# Side-chain swaps in a minibinder against an RNA cyclase

Covering a protein surface that mixes greasy helices with charged, polar edges is a problem of both shape and solvation. Hydrocarbon must meet hydrocarbon without crowding, while any polar group taken out of water needs a new partner. Here that surface belongs to RNA 3'-terminal-phosphate cyclase (GTP) from a TACK group archaeon, possibly a single domain of the enzyme, and the binder is a 63-residue, three-helix miniprotein.

Target sequence: MIEVDGSYGEGGGQILRGAVFLSCVTRTPVRVYNIRARRPKPGLQPQHLVGLKAAAEVSGGTLDGAELGSCEIRFSPGAVAGGTYTFEIGTAGSAMLVAQELVPILAFAEGASEVKIIGGTDVPWSPPVDYFRNVAIPAFKIIGIEASVELVRRGHFPRGGGRGAAFSGTFKGAESS

Starting binder: MKDFKKFKKAIAIYQYFYQGEPTIVALSFLKSLIEENPKDEEFLKDGKKLEKELEKIVKKYYQ

Computed backbone of the complex, before any changes:
């Protein structure tokens, strides 16, 4: 089991997401500790939990200690299954973080994947979507992986008003080689 | 390690999606794989070379 200090560097969520991704690719269990220990709200926040649970689902993996405020998790990956997934995220602004976690994992699946991630209304301006389209997807193609990304903005719902808009990302993994 | 080529692809993708910031994570996985595969001479040759490169990056940006 690989041990990762989740407080290293900036001590943010990227270390956690990166650890889970590499765990899935290598099929090697990981323990991440000191998760966000130096942040004003240490440990797992809702957006981290949603991403961890989504990663466990697409990888057939198991999670221990994945609870709000936890500073430690253990993740044991299974085989990443290509397929069609929909994840509804309760907190605005977290859809791109979950996409950032899932898209690389699913790019290594055998078979194609489509994933839809539905988040709240406070989607940040979109460097991550542009990064997927203009940098990451071309890089996938160079290494033999076909992928696409679509940002679906739901307009204002006539009845639901301001907070009903959803962000949705759709990703297709074509093949690995 | 049975599929070092897959791991190298993962490192490349990792840097695009995570912008290289948690390179220490990639280094931790690589060190573990090297330790667990002491008789895989092809992997150890390329893996130890990559380890040195990742260590330089970590030292430059995090220390």
């Amino acid at each position: 089991m690989i041990e990762v200090d989740g407080s290293y560097g900036e001590g943010g969520g990227q270390i956690l997401r990166g650890a889970v991704f590499l765990s899935c690719v290598t099929r090697t269990p990981v323990r991440v500790y000191n998760i966000r220990a130096r942040r004003p709200k240490p440990g797992l926040q809702p957006q981290h939990l949603v991403g961890l649970k989504a990663a466990a689902e697409v990888s057939g993996g198991t999670l221990d200690g994945a609870e709000l405020g936890s500073c430690e998790i253990r993740f044991s990956p299974g085989a990443v299954a290509g397929g069609t997934y929909t994840f509804e995220i309760g907190t605005a602004g977290s859809a791109m973080l979950v996409a950032q976690e899932l898209v690389p994992i699913l790019a290594f699946a055998e078979g194609a994947s489509e994933v839809k991630i539905i988040g709240g209304t406070d989607v940040p301006w979109s460097p991550p979507v542009d990064y997927f389209r203009n940098v990451a997807i071309p890089a996938f193609k160079i290494i033999g992986i076909e992928a696409s990304v679509e940002l679906v903005r739901r307009g204002h719902f006539p009845r639901g008003g301001g907070r009903g808009a959803a962000f949705s990302g759709t990703f297709k993994g074509a093949e690995s080689s | 390690m049975k599929d070092f080529k897959k791991f190298k692809k993962a490192i490349a993708i990792y840097q695009y999606f995570y912008q290289g910031e948690p390179t220490i994570v990639a280094l931790s996985f690589l060190k573990s794989l090297i330790e667990e595969n002491p008789k895989d001479e092809e992997f150890l040759k390329d893996g130890k070379k990559l380890e040195k490169e990742l260590e330089k990056i970590v030292k430059k940006y995090y220390q």

Every structure and every verdict on binding below comes from prediction, not from measurement.

In the starting model, the binder's first helix lies across the target's Phe21, Pro104 and Phe108. Its second helix reaches the target's Ile2, Ala19 and Leu22, and its third meets the target's Tyr8. Each design is made from, and compared with, the best so far, called the incumbent.

## Y14R/F29L

The Y14R/F29L design is predicted to be strongly deleterious. It yields no reliable model of the complex, so only the original contacts can be read. The binder's Tyr14 covers the target's Gly18, Phe21 and Leu22, while its Phe29 sits among the target's Ile2, Ala19, Leu22, Ser23, Thr28 and Val30. Charging one largely nonpolar contact and shrinking another could each be costly.

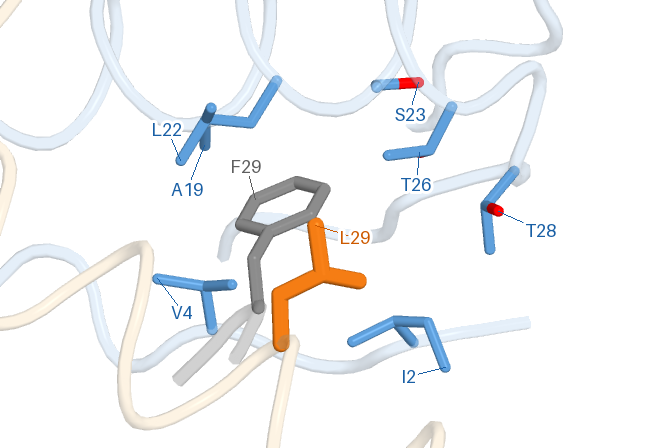
F29L beside target Ile2, Ala19, Leu22 and Thr28, with the old side chain gray, the new one orange and target residues blue. Throughout, dashed lines are the polar contacts of just the one model drawn; the text follows the consensus of the predictions, so the two can differ.

## F17M/Q19G

Swapping in F17M/Q19G is predicted to be beneficial, and this design becomes the incumbent. The binder's Phe17 reaches a broad patch that includes the target's Gln100, Pro104, Phe132, Ala136 and Phe140, whereas Met17 keeps only Pro104 and Ala136. In the binder's loop, Gly19 gives up a glancing contact with the target's Tyr131. The contacts do not explain the gain, although a flexible methionine or a more pliable loop might ease the fit.

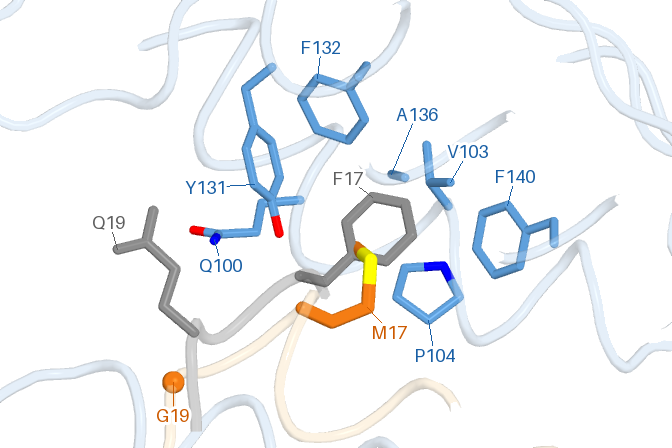
F17M/Q19G with target Pro104, Tyr131, Ala136 and Phe140.

## A10N/E21M

A10N/E21M is predicted to be severely deleterious, and the binder cannot be placed with confidence. In the incumbent, Ala10 nestles against the target's Phe21, Val25 and Phe108, where a larger, polar amide would probably lack both room and partners. Methionine at binder position 21 also removes the glutamate that hydrogen-bonds to the backbone of the target's Glu10.

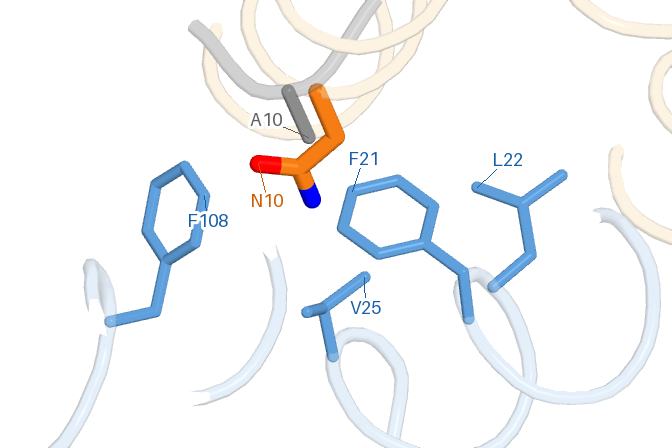
A10N with target Phe21, Leu22, Val25 and Phe108.

## E21Q/I24Y/S32H

The triple swap E21Q/I24Y/S32H is predicted to be beneficial and is carried forward. The binder's Tyr24 retains isoleucine's contact with the target's Tyr8 and adds a hydrogen bond to the backbone of the target's Asp5. The binder's Gln21 trades its predecessor's hydrogen bond for light contacts, but removes a negative charge near the target's Glu10. Binder His32, like the serine before it, touches the target's Ile2. The new bond and reduced repulsion are both plausible contributors.

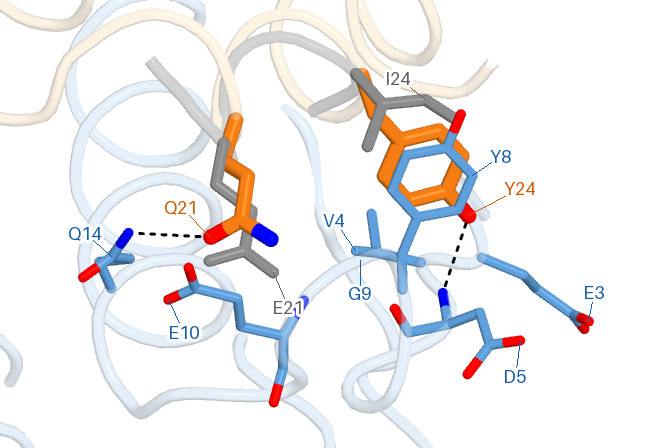
E21Q/I24Y with target Asp5, Tyr8, Gly9 and Glu10.

## A10P/M17V/H32N

With A10P/M17V/H32N, the change is predicted to be strongly deleterious. No dependable pose emerges. Proline at binder position 10 probably distorts the helix where it meets the target's Phe21 and Phe108. Valine at binder position 17 may be too short for the target's Gln100, Pro104 and Phe140, which methionine touches in the incumbent. The effect of the binder's Asn32 near target Ile2 is unknown.

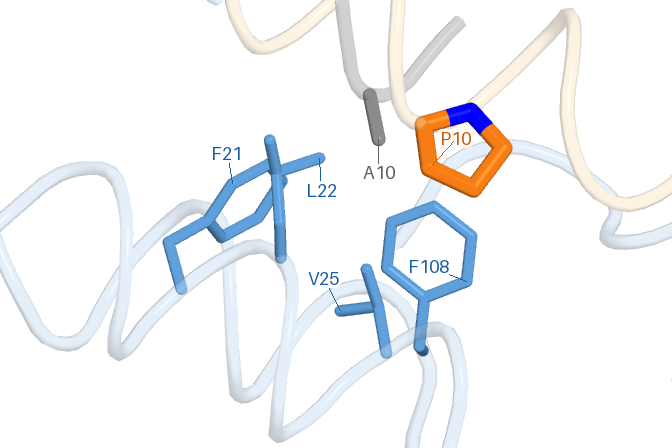
A10P with target Phe21, Val25 and Phe108.

## P22L/V25G/A26Y

P22L/V25G/A26Y is predicted to be highly deleterious, leaving the binding geometry unresolved. Glycine removes the side chain through which the binder's Val25 meets the target's Ile15 and Ala19, and it tends to weaken helices. The binder's Ala26 only grazes the target's Leu22, yet tyrosine could overcrowd that space. Binder Pro22 has no persistent target contact, though it may help start the second helix.

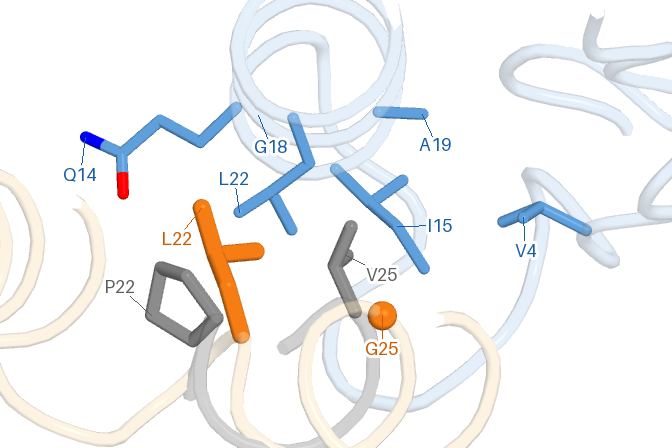
V25G and P22L with target Ile15, Ala19 and Leu22.

## A10K/Q21M

The pair A10K/Q21M is predicted to be strongly deleterious. The binder's Lys10 retains alanine's neighbours, the target's Phe21, Val25 and Phe108, bringing a charge to a nonpolar patch. The binder's Met21 leaves the area around target Tyr8 for the target's Gly18, Phe21 and Leu22, while the binder's Lys6 loses its contacts with target Val25 and Phe108. This suggests a disturbed fit, for which either swap could be responsible.

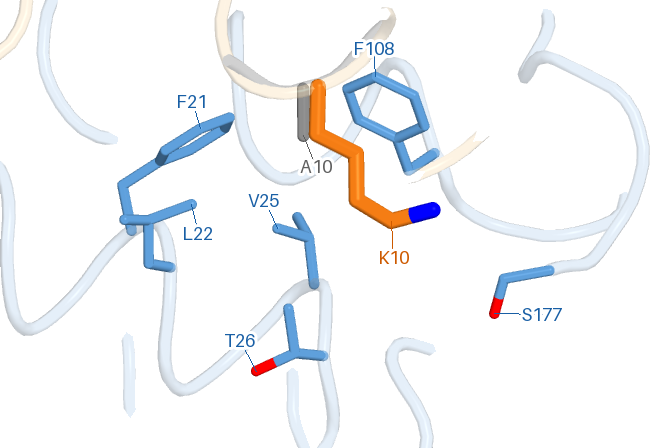
A10K with target Phe21, Val25 and Phe108.

## F7Y/M17L

Although chemically conservative, F7Y/M17L is predicted to be severely deleterious. The binder's Tyr7 still meets the target's Thr26. Its Leu17 keeps the target's Pro104 and Phe140 but loses Gln100, and its Ile13 loses target Phe140. Leucine's branching may fit less well than methionine's slender chain, but these small shifts hardly account for so large a decline.

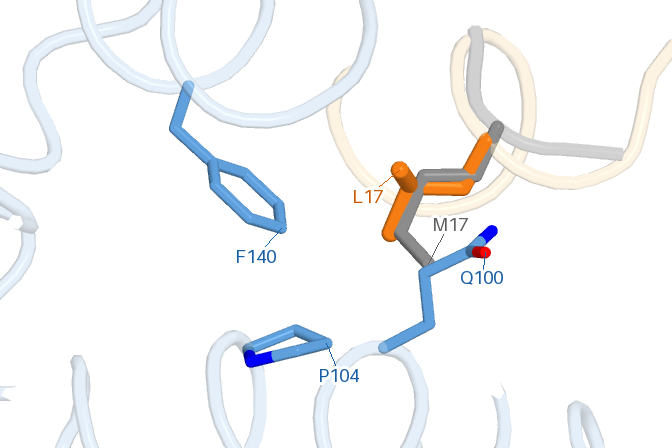
M17L with target Gln100, Pro104 and Phe140.

## T23A/Y62E

T23A/Y62E is predicted to be beneficial, giving a new incumbent. The binder's Tyr62 rests against the target's Tyr8 and Gly9, whereas Glu62 both touches Tyr8 and hydrogen-bonds to it. A carboxylate is a good partner for a phenolic hydroxyl. Binder position 23 has no steady contact in either form, though alanine may stabilize the helix. Elsewhere, the binder's Tyr18 gains contact with the target's Phe21 and a hydrogen bond to the backbone of target Glu101, so the benefit may have several sources.

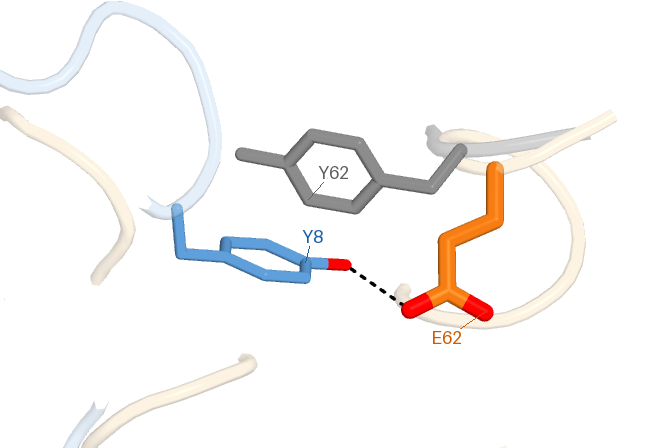
Y62E beside target Tyr8, with the old binder laid onto the new pose.

## K6W/Q21K

Introducing K6W/Q21K is predicted to be strongly deleterious. The binder's Trp6 touches the target's Phe108 and Ala174 but loses lysine's hydrogen bond to the backbone of target Val25. The binder's Lys21 forms a salt bridge with the target's Glu10 while abandoning target Tyr8, Gly9 and Ile15. Binder Tyr18 also loses the target's Phe21 and Glu101. An exposed ion pair apparently cannot repay these losses.

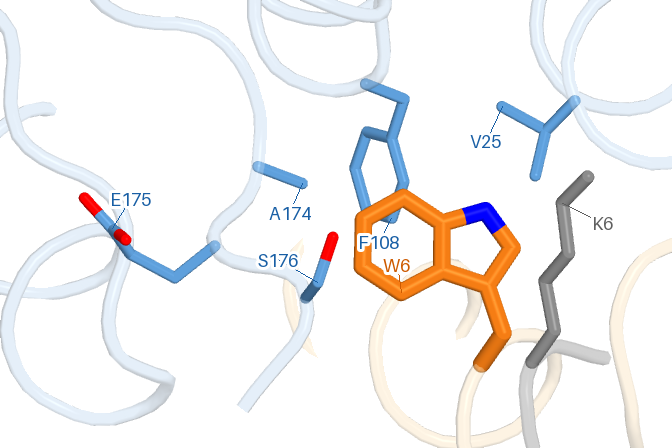
K6W with target Val25, Phe108 and Ala174.

## F7H/I13V

F7H/I13V is also predicted to be highly deleterious. The binder's His7 stays against the target's Thr26, though with a more polar ring. Shortening the binder's Ile13 to valine preserves contact with the target's Phe21, Phe108 and Ile143 but loses Pro104 and Ile145. Binder Tyr18 again parts from target Phe21 and Glu101. An underfilled hydrophobic patch is a reasonable explanation, though the histidine may contribute.

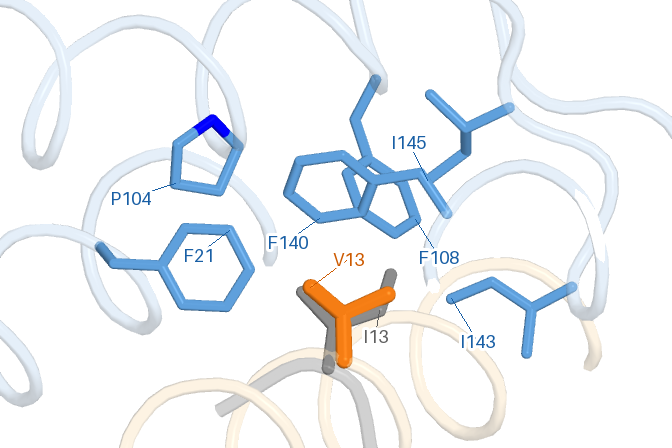
I13V with target Phe21, Pro104, Phe108, Ile143 and Ile145.

## K2F/E62A

The K2F/E62A design is predicted to be deleterious. Neither lysine nor phenylalanine at binder position 2 steadily engages the target. The binder's Ala62 cannot make glutamate's hydrogen bond and merely brushes the target's Tyr8, while the neighbouring binder Tyr61 loses target Tyr8 and Gly9. The pattern suggests that the glutamate helps anchor the third helix.

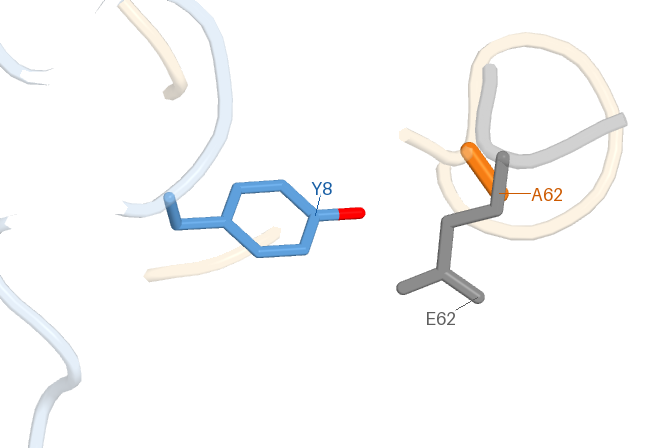
E62A beside target Tyr8.

## F7L/Q21S

Together, F7L/Q21S is predicted to be neutral, so the incumbent stays. The binder's Leu7 meets the target's Thr26 only lightly, and its Ser21 keeps the target's Tyr8 while losing Gly9 and Ile15. The binder's Lys9 gains contact with target Phe108 and a hydrogen bond to the backbone of target Ile143, which may compensate. Neither original side chain appears indispensable.

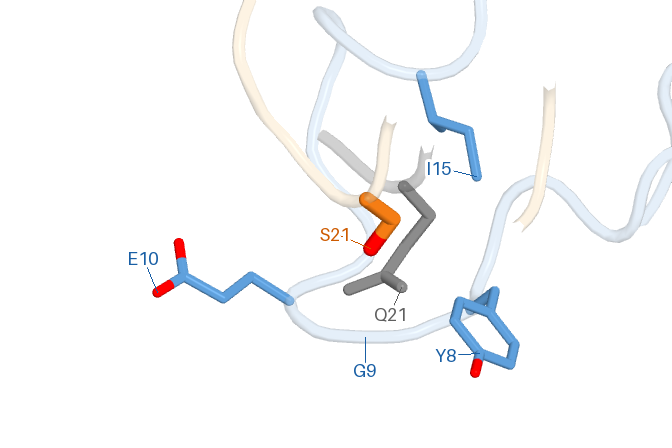
Q21S with target Tyr8, Gly9, Glu10 and Ile15.

## K2V/D3S

At the binder's N-terminus, K2V/D3S is predicted to be beneficial, and both swaps enter the incumbent. The binder's Val2 reaches the target's Thr26, where lysine makes no lasting contact, while binder position 3 remains unengaged. Binder Ala10 regains the target's Phe108, and the backbone of binder Tyr18 hydrogen-bonds to the target's Gln14. A compact hydrophobe may suit this edge better than the phenylalanine tried earlier, though serine could also help the first helix settle.

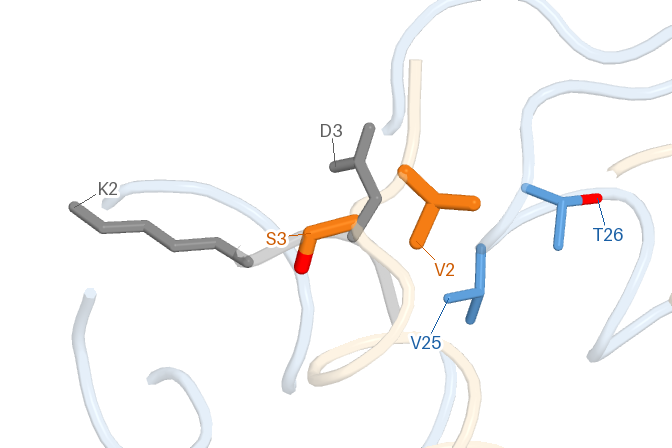
K2V/D3S with target Val25 and Thr26, the old binder laid onto the new pose.

## Q21M/L33D

Q21M/L33D is predicted to be strongly deleterious. The binder's Met21 again moves from the target's Tyr8 loop to target Gly18, Phe21 and Leu22. Binder Ile13 loses target Phe21 and binder Tyr14 loses target Leu22, as though methionine competes for their surface. The binder's Asp33 also replaces leucine's contact with the target's Thr26 by a charged group that only skims Thr26 and Thr28.

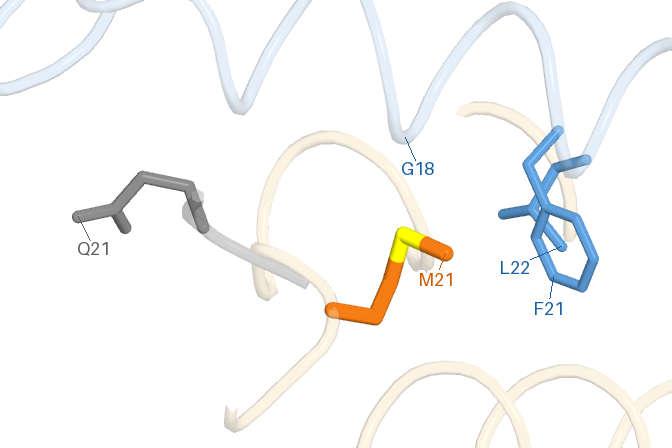
Q21M with target Gly18, Phe21 and Leu22, the old binder laid onto the new pose.

## Y14R/Y16F/F29Y

Combining Y14R/Y16F/F29Y is predicted to be severely deleterious. The binder's Arg14 hydrogen-bonds to the target's Gln14 but gives up target Gly18 and Leu22. Binder Phe16 keeps the target's Ala139, loses Ile143 and makes a backbone hydrogen bond to Tyr131. Binder Tyr29 retains phenylalanine's neighbours and bonds to the backbone of the target's Ala19 and Ser23. Meanwhile, the binder's Tyr18 loses target Arg17 and Phe21. The added hydrogen bonds seem not to offset the lost packing. Both Y14R designs fare badly, which implicates that swap without isolating it.

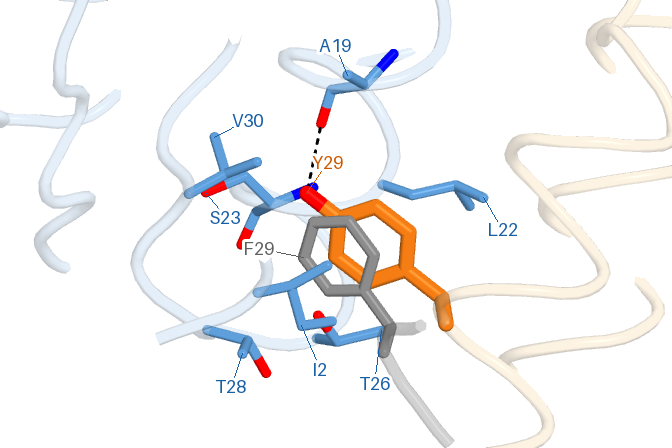
F29Y with target Ile2, Ala19, Leu22, Ser23 and Val30.

## S28Y/E62W

S28Y/E62W is predicted to be deleterious. The binder's Tyr28 makes fuller contact than serine with the target's Ile2 and Glu3. Its Trp62 still touches the target's Tyr8 but lacks glutamate's hydrogen bond, and binder Gln21 loses target Tyr8 and Gly9. As with alanine at binder position 62, the decline is consistent with a preference for that bond.

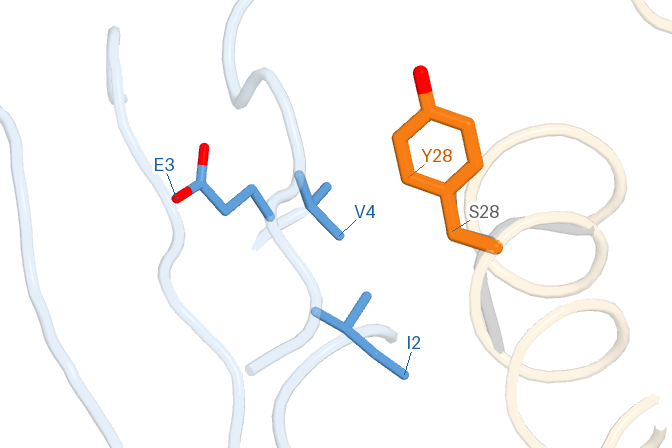
S28Y with target Ile2, Glu3 and Val4.

## What the predictions favor

The best design carries K2V/D3S/F17M/Q19G/E21Q/T23A/I24Y/S32H/Y62E. Its interface is modelled with confidence, and it is predicted to be a large improvement on the start.

Final binder: MVSFKKFKKAIAIYQYMYGGQPAYVALSFLKHLIEENPKDEEFLKDGKKLEKELEKIVKKYEQ

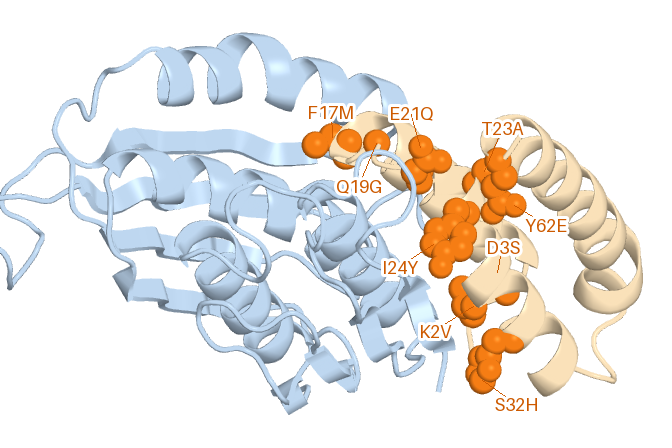
The whole final complex, with the target pale blue, the binder pale orange and side chains that differ from the start as orange spheres.

Because the swaps come in groups, preferences at single positions remain inferences. The predictions favor a closely fitted hydrophobic centre over the target's Phe21, Leu22, Pro104 and Phe108. On the binder, this means a small Ala10, a full-length Ile13, aromatic Tyr14 and Tyr18, and a flexible Met17. The binder's Val25 and Phe29 extend that surface toward the target's Ala19 and Ile2, while its Val2, Phe7 and Leu33 offer nonpolar contact to the target's Thr26.

Around the target's Asp5 and Tyr8, the models favor well-placed polar groups: binder Tyr24 for the Asp5 backbone, binder Glu62 for Tyr8, and an uncharged polar residue such as glutamine or serine at binder position 21. They disfavor larger residues or proline at binder position 10, charge in the hydrophobic centre, methionine at binder position 21, and new hydrogen bonds or salt bridges gained at the expense of central packing.